The target is a response regulatory domain-containing protein from Halobacteriovorax.

Target sequence: MTKKILLLDDEEGLLDLLGDFVEDMGHEVELFSNPIAALESYKNASDDYKMIITDHTMPELSGLSLISQVRETNKEIPCILTSGTAFDEIESLTSSDANFYYLKKPYKKVNLQELLDKINC

Starting minibinder sequence: SAAERRLRRHRRLYRRYLRSRRARLEAELARVEASGGSERERLAVVAEIEFVEALYAASEQVEDNNIIV

The two are predicted to dock like this:
């Protein structure tokens, strides 16, 4: 069965744009603007997903907090965190989690493509 | 062509995203000004607005490698 990418960003205009990019790159995507709903969907149907792409700064639940909860039951699903600022937790995770990836804003569409190709999903 | 329709769709979505981003930055600027934020803080937000405006102007032409801010 087709697995899809979970794409989460509370900025809906960006979410729609990134969803279109990811589909054009050959992936099925499910879009979430609400991190609580995204986490609930993951927990209820985790086998439907092959990758998580999430922004960091969101109300109610940060991208890192969402990834931390995913890691309670899945150490291997690739997770991409996007953020405008790097900080110590990001550097720690890139060293300790082989399936954690960071994409610093600003970035170009081609940088996202290259990262998806590198992950080989 | 299919390629031309794809690029026009991306351009439309990108320009909508940039308008939304500018609106969010304008709100941020208003909060900084209302809270008595520093001149450095204010200038940083203004610089972000100017960058988004430049991207919006440049995106009038169709392009395939959009910058995400």
């Amino acid at each position: 069965m087709t697995k899809k990418i979970l794409l989460l960003d509370d900025e809906e205009g960006l979410l729609d744009l990134l969803g279109d990019f990811v589909e054009d790159m050959g992936h099925e995507v499910e879009l979430f603007s609400n991190p609580i709903a995204a986490l609930e969907s993951y927990k209820n149907a985790s086998d439907d997903y092959k990758m998580i792409i999430t922004d960091h700064t969101m109300p109610e639940l940060s991208g890192l907090s969402l990834i931390s909860q995913v890691r309670e039951t899945n150490k291997e699903i690739p997770c991409i965190l996007t953020s405008g600022t790097a900080f110590d937790e990001i550097e720690s995770l890139t060293s300790s989690d082989a399936n954690f990836y960071y994409l610093k804003k600003p970035y170009k569409k081609v940088n996202l493509q290259e990262l998806l190709d590198k992950i080989n999903c | 062509s299919a390629a031309e329709r794809r690029l026009r769709r991306h351009r439309r979505l990108y320009r909508r995203y940039l308008r939304s981003r500018r609106a969010r930055l304008e709100a941020e600027l208003a909060r900084v000004e209302a809270s008595g934020g520093s001149e450095r803080e204010r200038l940083a937000v203004v610089a972000e607005i100017e960058f988004v405006e430049a991207l919006y102007a440049a995106s009038e032409q169709v392009e395939d490698n959009n910058i995400i801010v």

All structures and effects on binding described here come from computation, not experiment.

## Trial 1: Y17→F

With Y17→F in the binder's first helix, the interface is predicted to bind no differently from the starting design, which is the initial baseline. Phenylalanine lies against the same target residues as tyrosine: E11, G13, L14 and L17. Nearby, binder R21 comes to rest against target E11, but also approaches the like charge of target K105. The ring preserves the local fit, so the hydroxyl appears dispensable. The baseline keeps Y17.

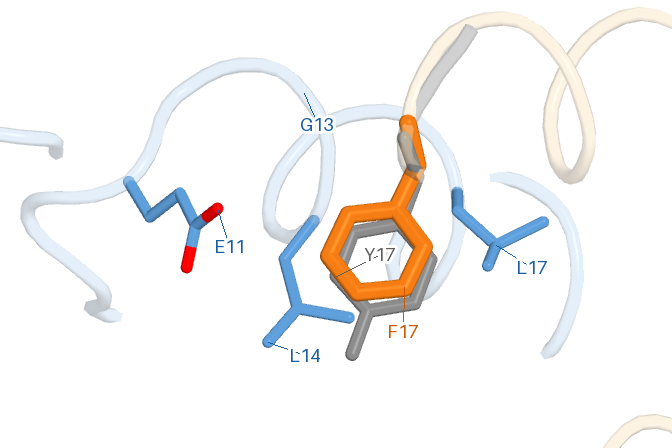
Y17→F beside target E11, G13, L14 and L17, with the old side chain in gray, the new one in orange and the target's residues in blue. Dashes in these pictures mark polar contacts in a single prediction; the text follows the consensus of the predictions, so the two can differ.

## Trial 2: R24→T

Between the baseline and the R24→T variant, neither is predicted to be the better binder. R24, farther along the first helix, leans on target E11, while the shorter threonine makes no lasting contact with the target. That packing seems to contribute little in this design. R24 stays.

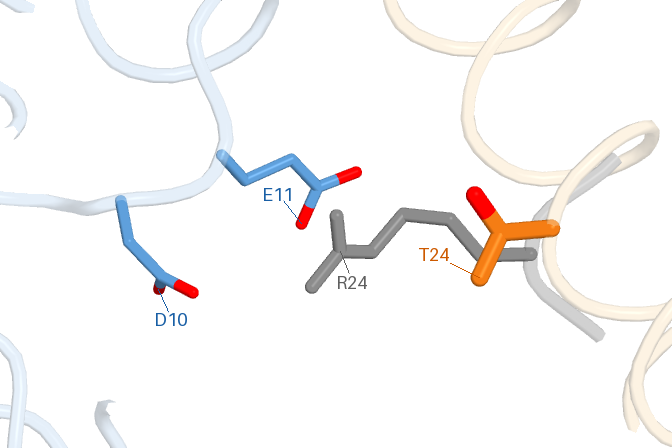
R24→T with target D10 and E11.

## Trial 3: I68→T

My read on I68→T, in the binder's C-terminal tail, is a probable gain in predicted affinity. Isoleucine sits against target L14, L18 and Y107, and its backbone hydrogen-bonds to that of Y107. Threonine gives these up and only grazes target P106, Y107 and K108. Elsewhere, F51 in the binder's second helix gains contact with target P106, and binder Y17 loses contact with target L17.

The contacts at position 68 alone do not explain the gain. A smaller, more polar residue may let the tail and its surroundings settle differently. The variant becomes the baseline.

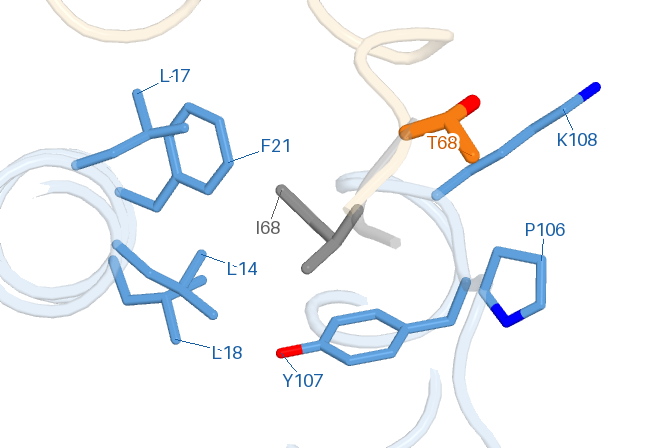
I68→T among target L14, L17, L18, F21, P106, Y107 and K108.

## Trial 4: T68→Y

For the T68→Y variant, the modelled interface binds far worse. Where threonine only brushes target P106, Y107 and K108, tyrosine presses against them. Binder V69 also gains contact with target L18, and binder R9 forms a salt bridge with target D24.

These added contacts do not account for a loss. Since threonine outperforms both isoleucine and tyrosine, I infer that a bulky or strongly hydrophobic residue here favors a poorer arrangement of the tail. T68 is retained.

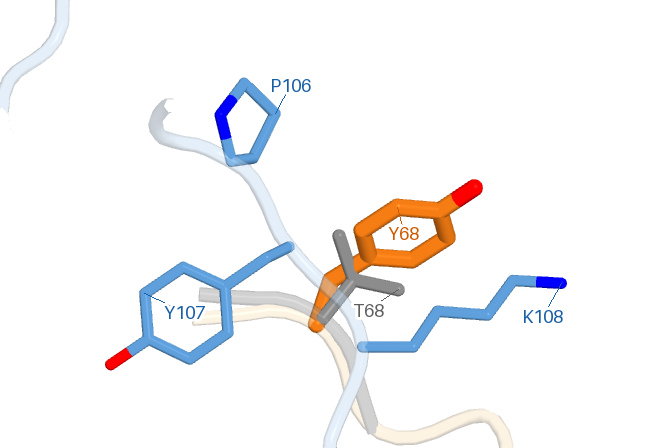
T68→Y against target P106, Y107 and K108.

## Trial 5: N66→D

Of the baseline and the N66→D variant, the prediction favors neither. The tail's asparagine has only a glancing contact with target K108, and aspartate turns this into a salt bridge. The charges are complementary, but pairing them means displacing water from both, which may cancel the benefit. The baseline keeps N66.

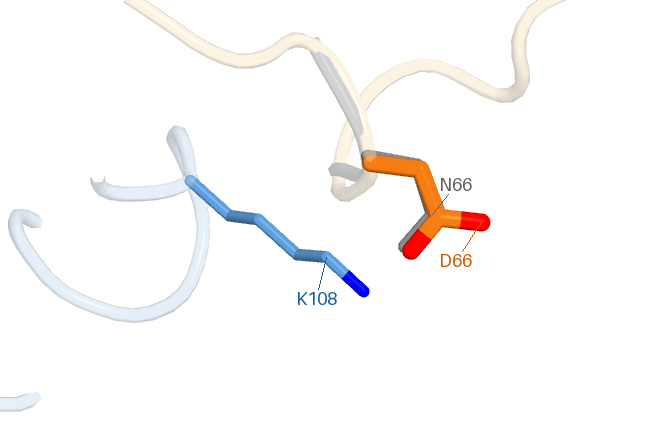
N66→D next to target K108.

## Trial 6: R6→H

I read R6→H as a likely loss in computed affinity. Near the start of the first helix, arginine lies along target D24 and forms a salt bridge with it. Histidine hardly reaches D24, and binder H10 loses its packing against that residue too. Being shorter and mostly uncharged at neutral pH, histidine is probably a poor substitute opposite this carboxylate. R6 stays.

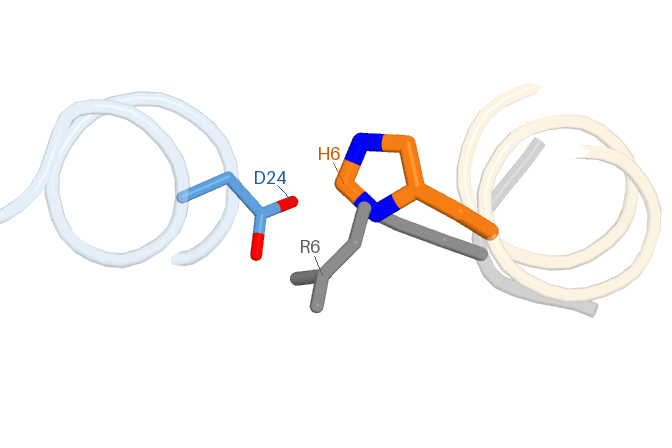
R6→H opposite target D24.

## Trial 7: R9→Y

With R9→Y, the interface is expected to bind worse. R9, about a helical turn beyond R6, forms a salt bridge with target D20. Tyrosine rests on D20 but offers no countercharge. Binder H10 also loses packing against target D24, and binder L13 against target D20. Together with the R6 result, this suggests that the acidic stretch of the target's helix needs long, positive partners. The baseline retains R9.

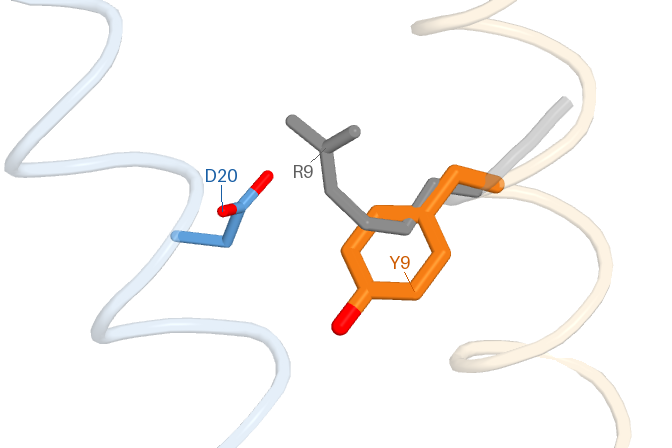
R9→Y opposite target D20.

## Trial 8: Y17→R

Of the baseline and the Y17→R variant, the baseline is the better predicted binder by a large margin. Tyrosine covers target E11, G13 and L14. Arginine still contacts E11 and L14 and adds a salt bridge with E11, but it leaves G13. Binder F51 comes away from target P106, while binder T68 gains contact with P106 and binder V69 with target L18.

Glycine has no side chain, so it leaves a shallow spot on a helix that a flat ring can cover. Phenylalanine's earlier tolerance fits the idea that the ring matters more here than charge pairing. Y17 stays.

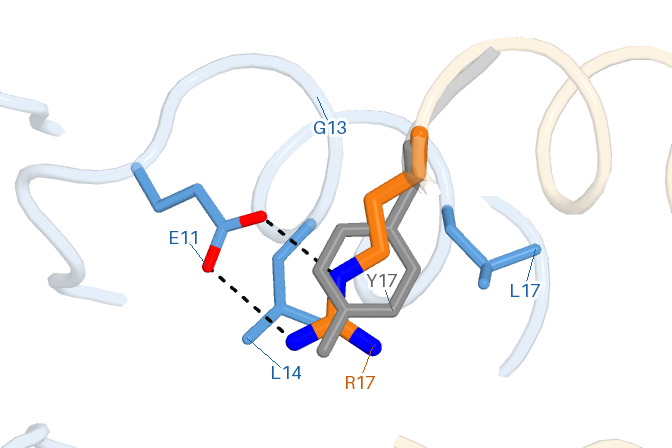
Y17→R beside target E11, G13, L14 and L17.

## Trial 9: Y14→H

For Y14→H, my read is probably no real difference in modelled affinity. Both side chains reach from the binder's first helix to lie against target L17. A smaller, more polar ring apparently serves this contact about as well. The baseline keeps Y14.

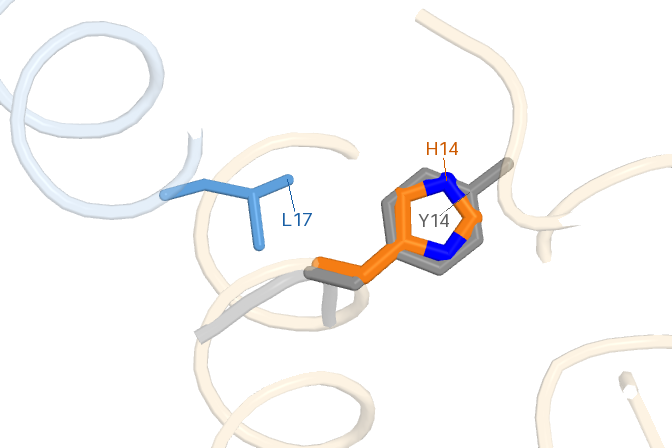
Y14→H against target L17.

## Trial 10: D64→W

For the D64→W variant, predicted binding at the interface is much weaker. D64, near the beginning of the tail, packs against target K109 and forms a salt bridge with it. Tryptophan keeps the packing, extends to target L17 and F21, and hydrogen-bonds to target D24, but the salt bridge is gone.

The neighbors change as well. Binder V69 gains contact with target F21, while binder R6, H10 and N65 lose packing against target D24, F21 and V110, respectively. The cause could be the missing charge, crowding by the large ring, or both. D64 is retained.

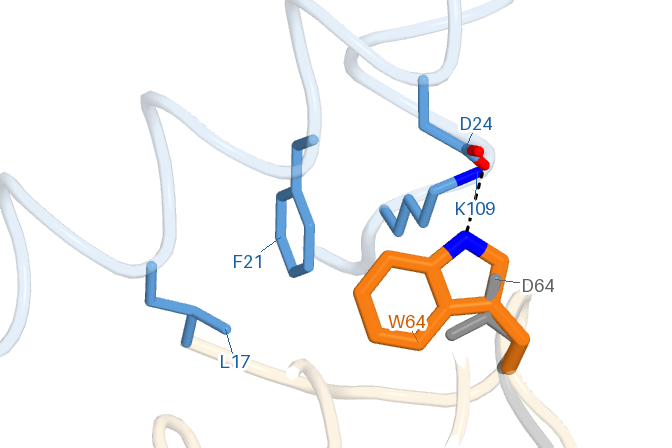
D64→W among target L17, F21, D24 and K109.

## Trial 11: R19→L

Neither the baseline nor the R19→L variant comes out ahead in predicted binding. Position 19 is in the first helix, but neither arginine nor leucine makes sustained contact with the target from there. Binder R9 picks up a salt bridge with target D24, to no evident benefit. The indifference fits a position outside the interface. R19 stays.

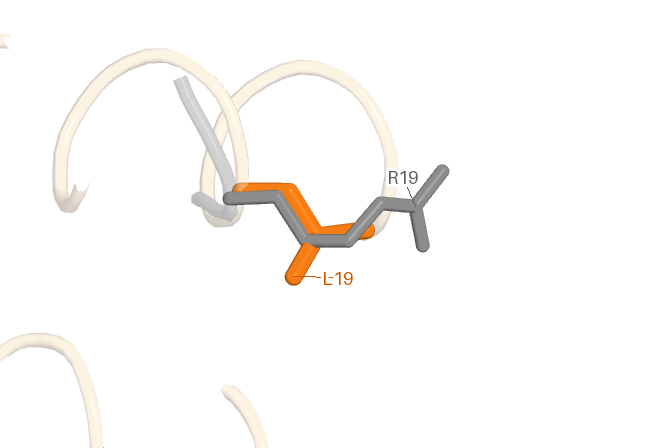
R19→L, with no target residue near enough to be drawn.

## Trial 12: D64→L

My read on D64→L is that it probably costs a great deal of predicted affinity. Leucine packs against target K109 as aspartate does, but cannot form the salt bridge. No other contacts change, making this a cleaner comparison than tryptophan. Both replacements remove the negative charge and both fare much worse, which points to the pairing with K109 as the important feature. The baseline keeps D64.

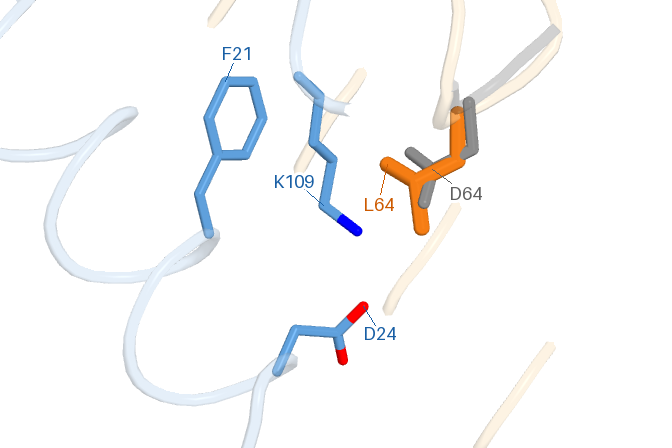
D64→L with target F21, D24 and K109.

## Trial 13: R21→H

With R21→H, the interface is predicted to bind better. From its place in the first helix, arginine only skims target E11. Histidine settles against E11 and hydrogen-bonds to it. Although arginine offers the complementary charge, the shorter, less flexible histidine seems better placed to meet this carboxylate. The variant becomes the baseline, carrying H21 alongside T68.

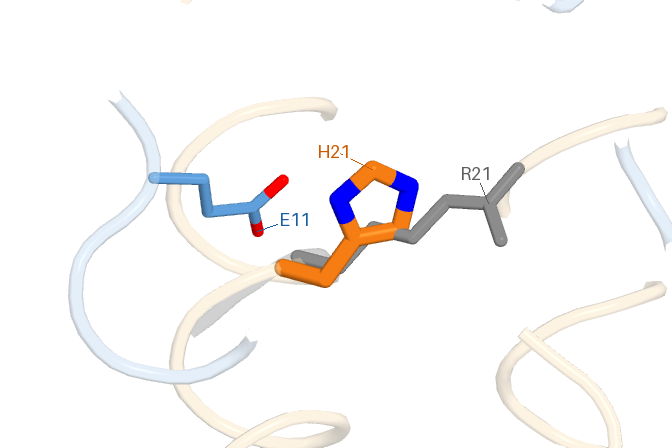
R21→H next to target E11.

## Trial 14: N66→D

Comparing the new baseline with its N66→D variant, neither is the better modelled binder. As before, aspartate converts a faint contact with target K108 into a salt bridge. The repeat suggests that this pairing adds little, in contrast to the one between binder D64 and target K109. N66 stays.

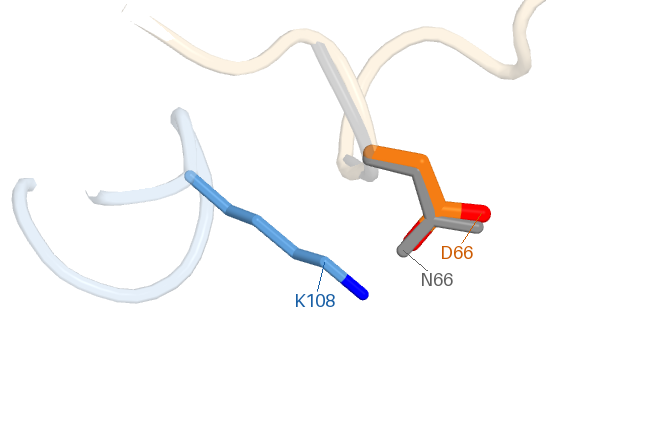
N66→D with target K108.

## Trial 15: Y14→P

I read Y14→P as a probable large drop in predicted affinity. Tyrosine rests against target L17, but the proline variant cannot be placed reliably on the target, so its contacts are uncertain. Proline lacks the amide hydrogen needed for helical hydrogen bonding and may distort the binder's main contact helix. That would explain why this position accepts histidine yet not proline. Y14 is retained.

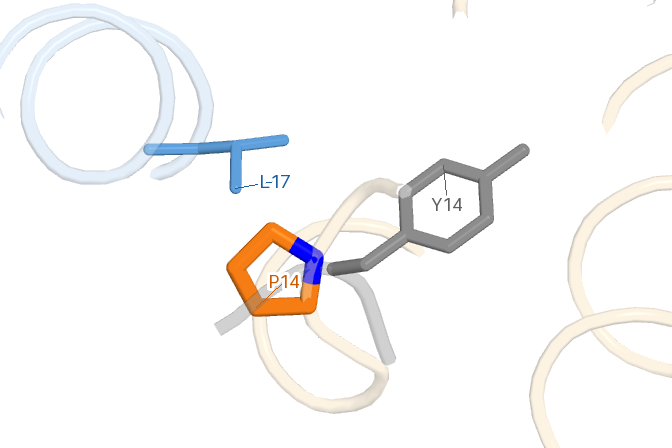
Y14→P near target L17, with the variant superimposed on the baseline's pose.

## Trial 16: N65→H

For the N65→H variant, the computed interface binds about the same. In the tail, asparagine packs against target V110 and shares a backbone hydrogen bond with it. Histidine loses the packing but preserves the bond, suggesting that the main chain does the useful work here. The baseline keeps N65.

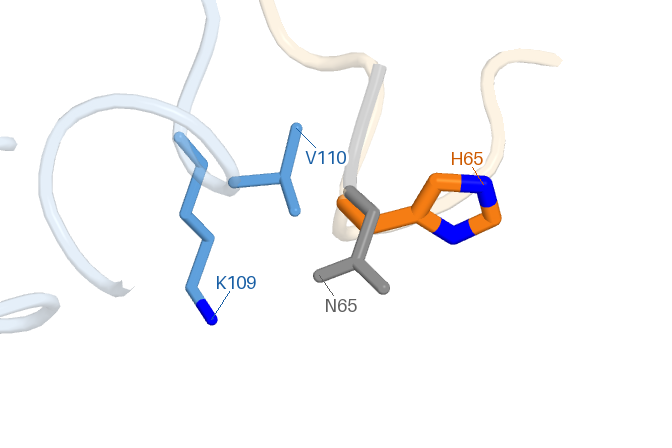
N65→H beside target K109 and V110.

## The resulting design

The best design combines I68→T and R21→H. It is predicted to bind far better than the starting design, and its interface is modelled with confidence.

Final sequence: SAAERRLRRHRRLYRRYLRSHRARLEAELARVEASGGSERERLAVVAEIEFVEALYAASEQVEDNNITV

Its tail sits differently from the original. The backbone hydrogen bond to target K109 now comes from binder I67 instead of N66, and the one to target Y107 from binder V69 instead of position 68. I67 lies against target F21, and V69 against target L14 and Y107. This shift by one residue may be why position 68 does better without a large hydrophobic side chain.

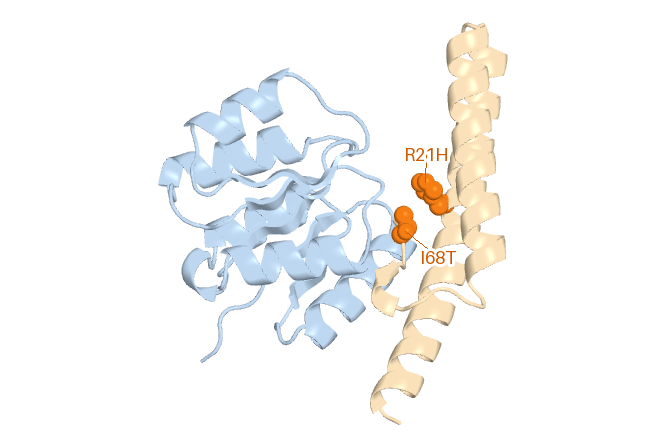
The final complex, with the target in pale blue, the binder in pale orange and the side chains that differ from the start as orange spheres.

## What this target wants

The predictions favor a binder with an unbroken helix running along the target from E11 to D24. Long, positive side chains at binder positions 6 and 9 suit target D24 and D20. Position 17 does best with an aromatic ring over target G13 and L14, position 14 accepts tyrosine or histidine against target L17, and histidine at 21 is preferred to arginine for meeting target E11. Binder H10, L13 and F51 also contribute contacts, though none is tested by replacement.

In the tail, the predictions favor a negative charge at 64 opposite target K109 and a small, polar residue at 68, with backbone hydrogen bonds to target Y107, K109 and V110. Binder positions 19, 24, 65 and 66 tolerate the replacements tried, although R24 forms salt bridges with target D10 and E11 in the final design and is not retested there.

The changes to avoid are proline within the contact helix, loss of charge at 6, 9 or 64, arginine in place of the ring at 17, and bulk at 68. Extra packing or a new salt bridge does not by itself improve predicted binding to this surface.